Researcher: The starting design is an antibody Fv against ribosome hibernation promoting factor from Planctomycetota.

Target sequence: MSARHGTLSETTQSKIHAKVEKLTRFFDRVKAIDVTVDLEHRDAPSVDIRVLAESKNDFVASEKAEELLTAVDAVIHKLEQQMRKHKEKIQDRHRSPGSRQPDSPDISEEASL

Starting design: VH: QVQLQESGPGLVKPSETLSLTCTVSGFSIFDGLWHWVRQAPGKGLEWLGVIDDEGRDGYNTPFTSRLTISVDTSKNQFSLKLSSVTAADTAVYYCAYLALFQNTHWGQGTLVTVSS VL: EIVLTQSPDFQSVTPKEKVTITCRASQSEGSYLHWYQQKPDQSPKLLIKHASTLVSGIPSRFSGSGSGTDFTLTINSLEAEDAATYYCQQLSKYPLTFGQGTKLEIK

The predicted pose of the binder on its target:
């Protein structure tokens, strides 16, 4: 994680890290998650997140909001949507049965109840 | 500091449902992925499943027909139900916050014995 | 599913000696592997996260290395309190899995 035009408290960094950890559910074999926070405009901080997956697929999103953690949540939501669409395309091409829970972990339908 | 505590009955009869609750403190349940892990006496650790704050769950393959994990965000709790238990389900059950980049946090564990 | 195979299963070790425990993954999983210490009647205690990062409060005699399929936990100068069972855990792919454990005893 990096911050531009300011610094983040340990508590704020920890909350951002915790929220970003949720992305690991949607990405197999994540190589890196890069978070950049820009505090140049304190009333509208911006957040950029890049997820590098093992298969060389990069997923990138950014957002601004009046509060930093709100911007983080919005970026995470955008990345989750990108990953769900990506998983659906991969599963369709492998002729796997249609997944009824594509946003679940990589555990099959018989793994969930 | 994050604390997790398991609660529930320590004795369950065969064919009945094992039910446990994990209470999370010092951390918001909205900010993590919440896991159940068990360990049979003298055996290794076995991952059971995961849930997030939106109720999106996932289970280890052997448990898909018998295991349900649920979340109650208003109480900062998540729960486990394992149906149709046998003696093979006797284990210490842990709730855990598991993470790639941050420290993991584990409850103290609770022994559940399946016996008539 | 990624299977983790630890070696050795058991080792009896003299204090002050170097101990090496290996964990081999059945598929490449990058660096998303943790090491735990577990003593009887206790929950697992995180020692090393992300293959090589020492957790705050863990003695510096513990270290971790590796990536891909081959990972190593090292205890450079064993102390009596290090008698425990050690587990590796992968977090790169669901279902999450653990190694079978390595039990260390003091001679």

How does it sit on the target?

Modeller: Every structure and binding effect here is computed rather than measured. Numbering runs sequentially along each chain. The heavy-chain CDR loops gather around a target helix rich in positive charge. Heavy-chain Asp31 and Asp53 form salt bridges with target Lys19 and Lys22, respectively, while the CDR-H3 backbone hydrogen-bonds to target Glu21. Heavy-chain Arg56 reaches target Glu80 on another helix. The light chain meets the target loop around Arg29 and the strand that follows.

Researcher: As a first step, is binding predicted to improve with heavy-chain Gly32 to Asp and Asp52 to Glu?

Modeller: No, it is predicted to be far worse. Heavy-chain Gly32, in CDR-H1, only grazes target Lys22, and heavy-chain Asp52, in CDR-H2, has no consistent contact. The variant has no reliable pose. Replacing glycine may crowd or strain the loop, but the effects of the two changes cannot be separated.

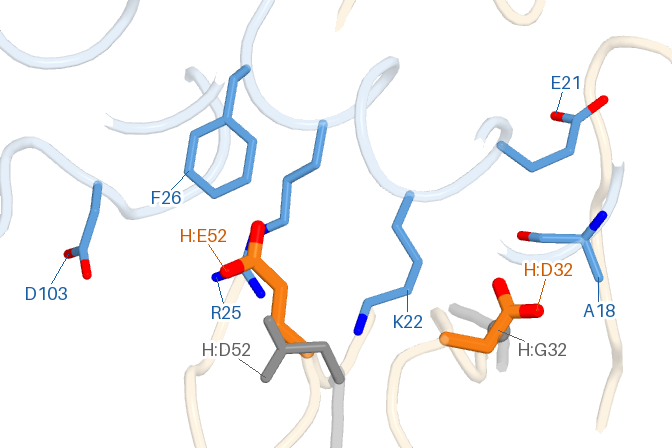
Heavy-chain Gly32 to Asp and Asp52 to Glu, overlaid on the earlier pose near target Ala18, Glu21, Lys22 and Arg25, with old side chains gray, new ones orange and target residues blue. Here and below, any dashes link polar atoms that lie close in one sampled model; only those that persist from model to model count as bonds in the text.

Researcher: What happens to predicted binding with heavy-chain Asp52 to Glu and light-chain Pro95 to Leu?

Modeller: It likely drops far below that of the start. Neither original residue touches the target consistently, and the variant cannot be placed with confidence, so contacts offer no explanation. Proline restricts the backbone, and losing it could reshape CDR-L3, though the longer heavy-chain glutamate may also matter.

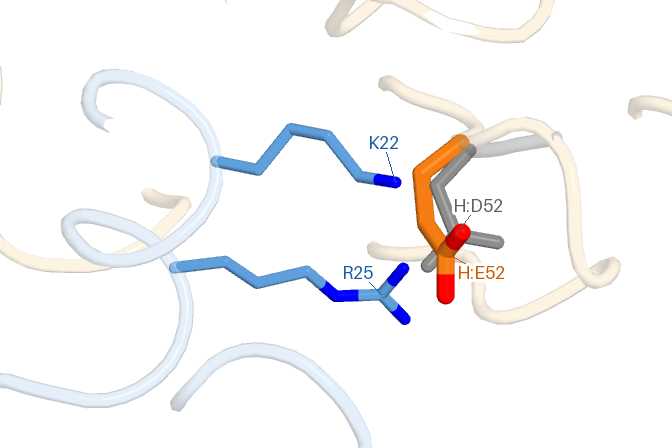
Heavy-chain Asp52 to Glu, overlaid on the earlier pose with target Lys22 and Arg25.

Researcher: Would heavy-chain Val50 to Ala be expected to hurt how the binder sticks?

Modeller: Yes, it is predicted to hurt. This CDR-H2 valine has no lasting target contact in the starting design, and the variant's pose is uncertain. One possibility is that the smaller alanine leaves a gap in the packing that supports the loops.

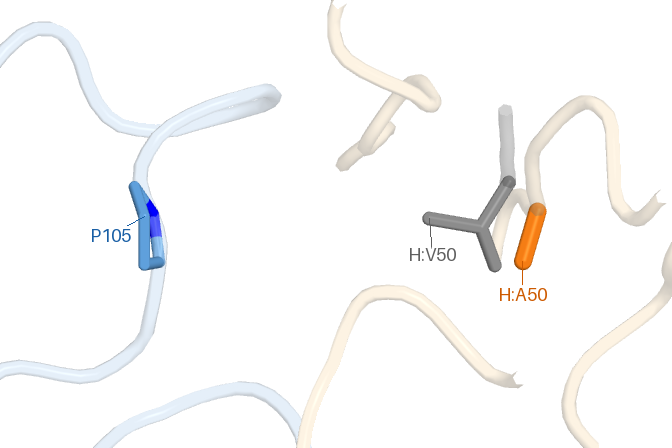
Heavy-chain Val50 to Ala, shown with target Pro105.

Researcher: Would heavy-chain Asp57 to Asn with light-chain Glu29 to Val disrupt modelled binding?

Modeller: Yes, modelled binding weakens. Heavy-chain Asp57, in CDR-H2, makes a backbone hydrogen bond to target Arg25, while light-chain Glu29, in CDR-L1, has no regular partner. Asparagine could keep a backbone bond, but there is no dependable pose to check. Both changes remove negative charge, which may matter against such a basic surface.

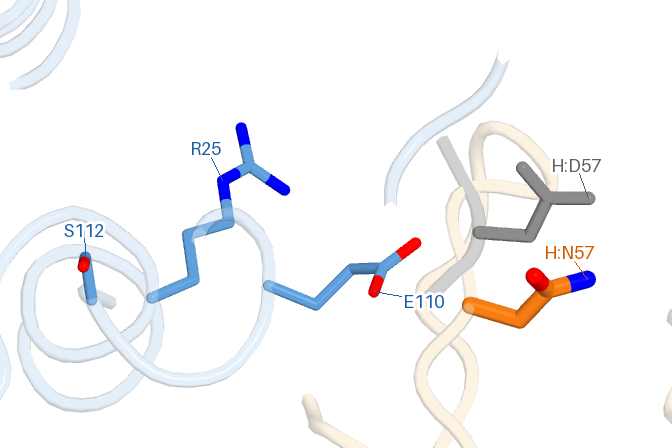
Heavy-chain Asp57 to Asn, shown with target Arg25, Glu110 and Ser112.

Researcher: Describe the predicted binding with heavy-chain Tyr59 to Phe and Phe101 to Leu, compared with the best design so far.

Modeller: It is predicted to be about the same, so neither change is kept. Heavy-chain position 59, in CDR-H2, lacks a consistent contact either way. In CDR-H3, Phe101 rests against target Glu21 and Ile33. Leucine keeps the backbone bond to target Glu21, adds one to His17, and lies against His17, Val20 and Glu21. Elsewhere, heavy-chain Arg56 loses its salt bridge to target Glu80, while light-chain Tyr32 gains a hydrogen bond to the backbone of target Ile33. Such gains and losses may roughly cancel.

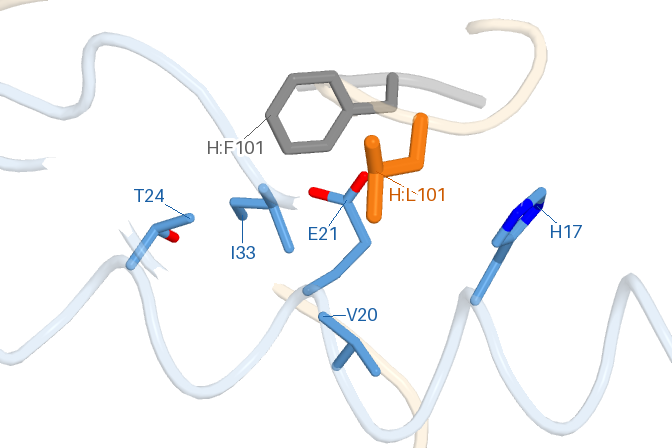
Heavy-chain Phe101 to Leu, shown with target His17, Val20, Glu21 and Ile33.

Researcher: Is the binder expected to bind better with light-chain Ser92 to Asp and Lys93 to Ser?

Modeller: No, the prediction is worse. In CDR-L3, Ser92 shares a backbone-to-backbone hydrogen bond with target Arg29, and light-chain Lys93 puts a positive charge near that same arginine. Swapping repulsion for attraction looks helpful on paper, so charge alone does not explain the result, and the variant gives no trustworthy pose.

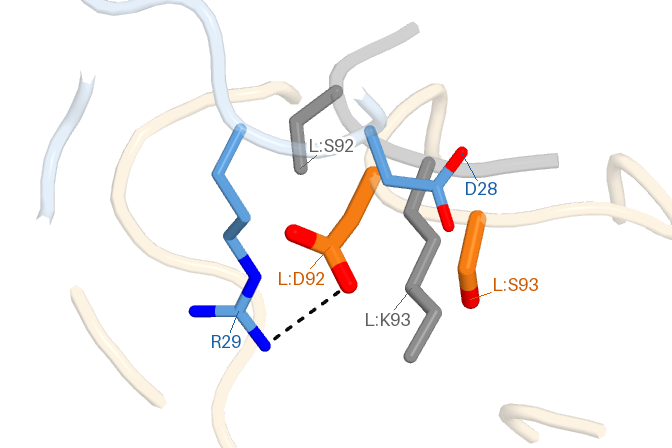
Light-chain Ser92 to Asp and Lys93 to Ser, shown with target Asp28 and Arg29.

Researcher: What happens to computed binding with heavy-chain Tyr59 to Asn and Tyr97 to Val?

Modeller: It likely goes down. Heavy-chain Tyr59 has no stable contact, and Tyr97, at the base of CDR-H3, just brushes target Ala18 and Glu21. The new contacts are uncertain. Both changes remove aromatic rings, which might be bracing the antibody's own loops.

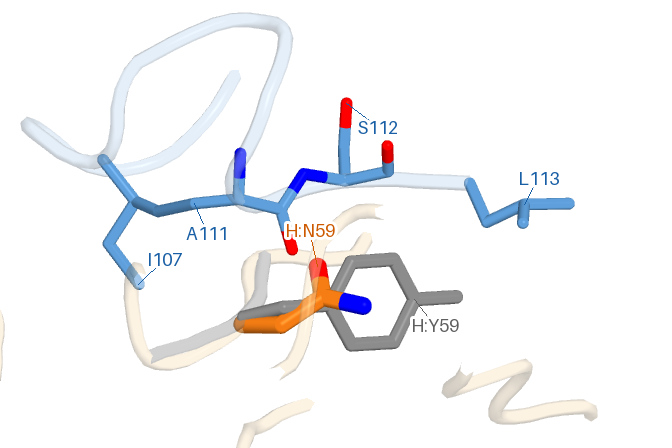
Heavy-chain Tyr59 to Asn, overlaid on the earlier pose with target Ile107, Ala111, Ser112 and Leu113.

Researcher: Would heavy-chain Ala99 to His hurt the binder's predicted grip?

Modeller: Yes, it is predicted to hurt badly. This CDR-H3 alanine sits against target Glu21, the residue held by the neighbouring heavy-chain backbone. No convincing pose emerges with histidine. Its ring is probably too bulky for a space that suits a methyl group.

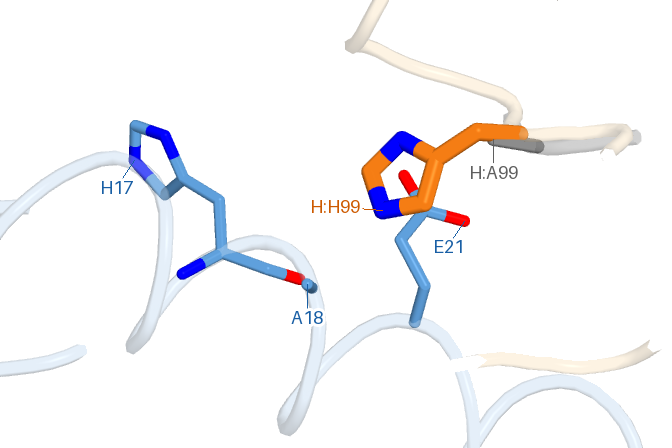
Heavy-chain Ala99 to His, overlaid on the earlier pose with target His17, Ala18 and Glu21.

Researcher: Would heavy-chain Asp31 to Gly disrupt predicted binding?

Modeller: No, it greatly enhances predicted binding, and this becomes the best design so far. The CDR-H1 salt bridge to target Lys19 disappears, and glycine only skims target Ala18, Lys19 and Lys22. But the pose shifts: heavy-chain Gly32 gains a backbone-to-backbone bond with target Ala18, heavy-chain Phe27 meets target Ser14, and heavy-chain Asp52 meets target Lys22. Light-chain Lys93 also no longer sits close to target Arg29. The aspartate may have been holding the antibody in a less favourable position despite its salt bridge.

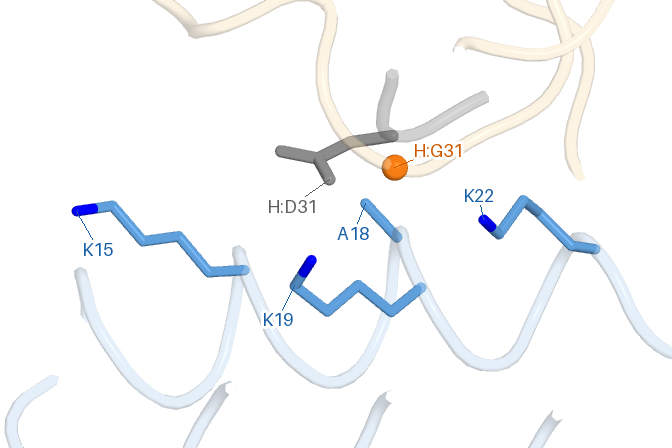
Heavy-chain Asp31 to Gly, shown with target Lys15, Ala18, Lys19 and Lys22.

Researcher: With that glycine carried forward, describe how heavy-chain Arg56 to Glu and Gly58 to Asp affect modelled binding.

Modeller: The variant is predicted to bind far more weakly. In CDR-H2, Arg56 lies against target Phe26, forms a salt bridge with target Glu80 and makes a backbone bond to target Arg25, although it is near the like charges of target Lys22 and Arg84. Glutamate trades all this for a salt bridge to Arg84. Heavy-chain position 58 only brushes target Arg25 either way, and heavy-chain Phe27, Val50 and Phe101 each lose packing. Losing the long, positive arginine is a plausible cause, but this step does not isolate it.

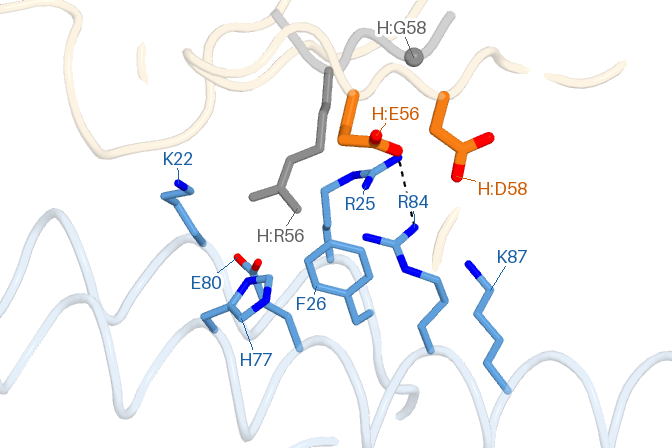
Heavy-chain Arg56 to Glu and Gly58 to Asp, shown with target Arg25, Phe26, Glu80 and Arg84.

Researcher: Does light-chain Ser92 to Asp on its own give better predicted binding?

Modeller: No, it comes out worse. The aspartate leans on target Arg29 and forms a salt bridge with it, but their backbone bond is lost. The pose shifts, heavy-chain Val50 leaves target Arg25, and heavy-chain Gln102 swaps hydrogen bonds with target Ala18 and Glu21 for one with His17. The new charge pair apparently does not repay that rearrangement.

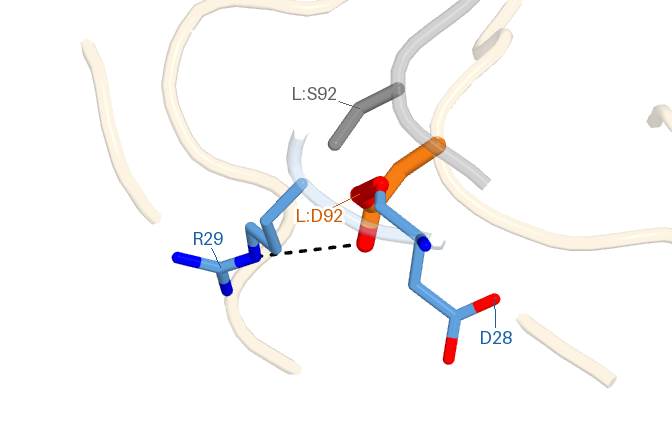
Light-chain Ser92 to Asp, shown with target Asp28 and Arg29.

Researcher: What happens to expected binding with heavy-chain Gly58 to Ala and Ala99 to Thr?

Modeller: It likely falls sharply. Heavy-chain Gly58 lightly touches target Arg25, and heavy-chain Ala99 nestles against target Glu21. Both side chains grow, and the variant cannot be reliably placed. Crowding at position 99 would fit the histidine result, though the lost glycine could contribute.

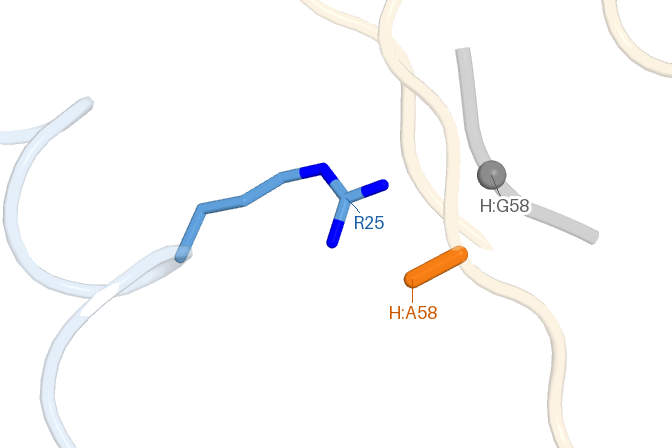
Heavy-chain Gly58 to Ala, shown with target Arg25.

Researcher: Would heavy-chain Leu100 to Val with light-chain Gln27 to Leu hurt computed binding?

Modeller: No, it is actually predicted to help, and both changes join the best design so far. In CDR-H3, valine keeps leucine's backbone bond to target Glu21 and its packing against target Thr24. In CDR-L1, Gln27 grazes target Arg29, whereas leucine has no regular contact. Hydrogen bonds from heavy-chain Gln102 to target Ala18 and from light-chain Ser28 to target Arg29 are lost, so the contacts do not explain the gain.

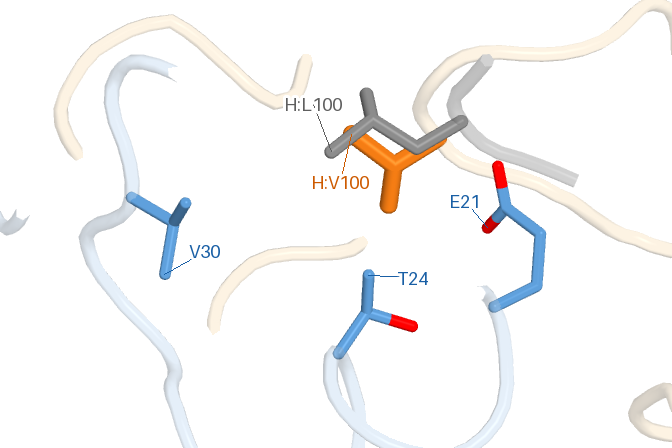
Heavy-chain Leu100 to Val, shown with target Glu21, Thr24 and Val30.

Researcher: Would heavy-chain Phe27 to Tyr and Gly32 to Glu be expected to disrupt binding?

Modeller: Yes, predicted binding is severely disrupted. In CDR-H1, Phe27 rests on target Ser14 and Ala18, and heavy-chain Gly32 bonds to that alanine's backbone. The variant's placement is uncertain. Such a close approach may leave no room for an acidic side chain at position 32, which would fit the earlier aspartate there, but neither appears as a lone change.

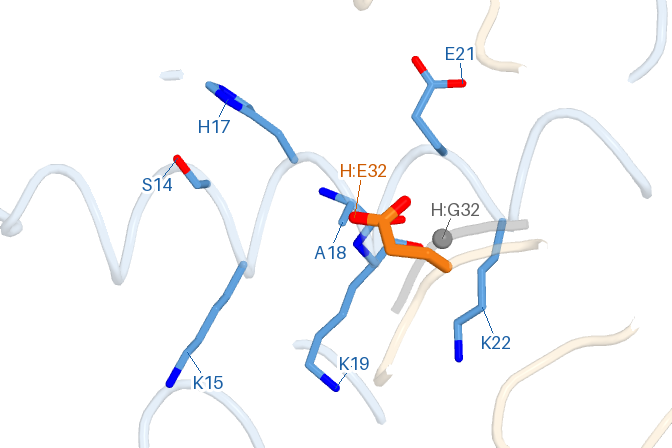
Heavy-chain Gly32 to Glu, overlaid on the earlier pose with target Ala18, Lys19, Glu21 and Lys22.

Researcher: Describe the predicted binding with heavy-chain Asp57 to Glu and Phe101 to Asn, against the best design so far.

Modeller: It is predicted to be much weaker. Heavy-chain Asp57 bonds through its backbone to target Arg25. Heavy-chain Phe101 does likewise with target Glu21, and nestles among Glu21, Thr24, Val30 and Ile33. There is no dependable new pose. Since leucine is tolerated at position 101 in an earlier step, polar asparagine may suit this partly hydrophobic patch poorly, though the longer acid at position 57 could share the blame.

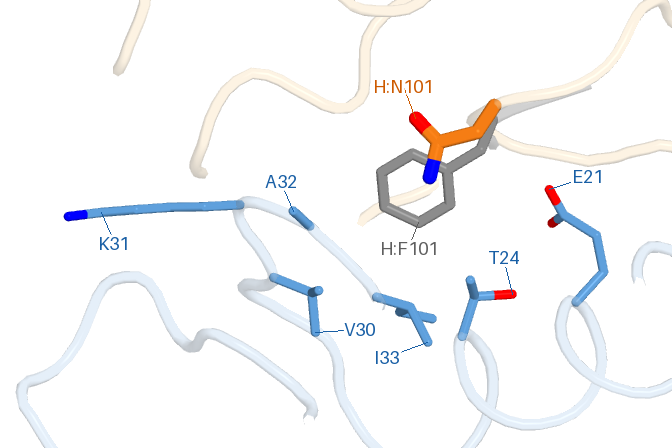
Heavy-chain Phe101 to Asn, overlaid on the earlier pose with target Glu21, Thr24, Val30 and Ile33.

Researcher: Is binding predicted to be better with heavy-chain Gly31 to Leu and light-chain Tyr32 to Asn?

Modeller: Yes, the prediction is better, and both changes are kept. Where glycine hardly reaches the helix, leucine lies against target Lys15 and Lys19, plausibly using their long hydrocarbon stems. In CDR-L1, asparagine keeps tyrosine's hydrogen bond to the backbone of target Val30, but gives up the bond to target Phe27 and the packing against Asp28 and Val30. Heavy-chain Phe101 trades target Thr24 for Lys31, light-chain Lys93 meets target Asp28, and heavy-chain Gly32 loses its bond to target Ala18. Either change, or both, could account for the gain.

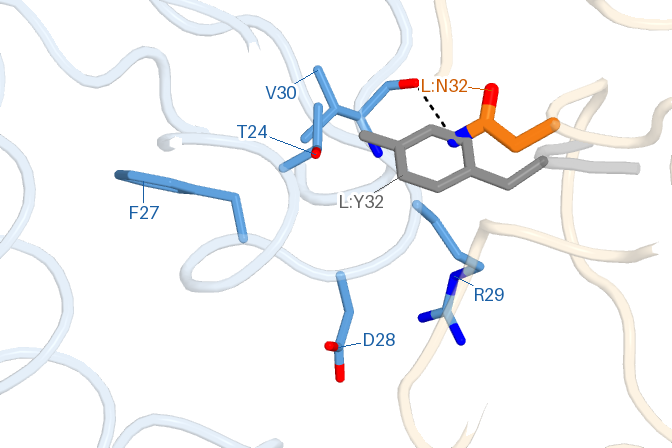
Light-chain Tyr32 to Asn, shown with target Phe27, Asp28, Arg29 and Val30.

Researcher: Which design ranks best overall?

Modeller: The one with heavy-chain Asp31 to Leu and Leu100 to Val, plus light-chain Gln27 to Leu and Tyr32 to Asn. It is predicted to bind far better than the start, and its interface is modelled with confidence.

Final design: VH: QVQLQESGPGLVKPSETLSLTCTVSGFSIFLGLWHWVRQAPGKGLEWLGVIDDEGRDGYNTPFTSRLTISVDTSKNQFSLKLSSVTAADTAVYYCAYLAVFQNTHWGQGTLVTVSS VL: EIVLTQSPDFQSVTPKEKVTITCRASLSEGSNLHWYQQKPDQSPKLLIKHASTLVSGIPSRFSGSGSGTDFTLTINSLEAEDAATYYCQQLSKYPLTFGQGTKLEIK

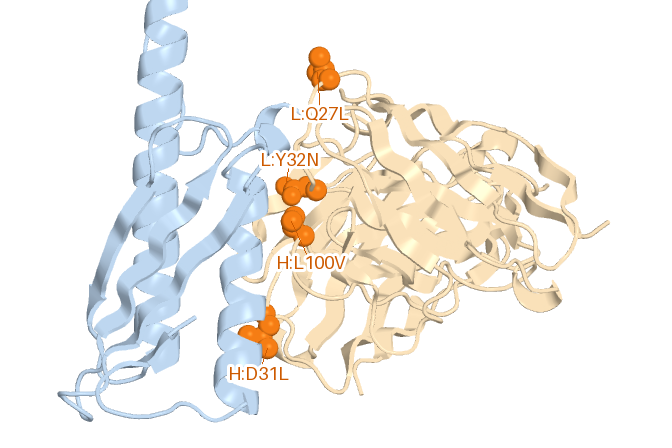
The whole final complex, with the target pale blue, the binder pale orange and the side chains that differ from the start as orange spheres.

Researcher: What does this target want from a binder?

Modeller: The predictions favor a heavy-chain backbone at positions 100 to 102 that holds target Glu21, with a small alanine at heavy-chain 99 and hydrophobic side chains at 100 and 101. At heavy-chain 31, designs with glycine or leucine rank above those with aspartate. In the best design, acidic heavy-chain Asp53 and Glu54 pair with target Lys22, heavy-chain Val50 rests on target Arg25, and heavy-chain Arg56 spans target Phe26 and Glu80. Neutral, polar light-chain Asn32 and Ser92 hold the target backbone at Val30 and Arg29.

The clearest things to avoid are bulk at heavy-chain 99, trimming heavy-chain Val50 to alanine, and aspartate at light-chain 92. Paired changes also caution against acids at heavy-chain 32 and 56 and a polar residue at heavy-chain 101. Although this surface is basic, the predictions favor close fit and backbone hydrogen bonds over simply adding salt bridges.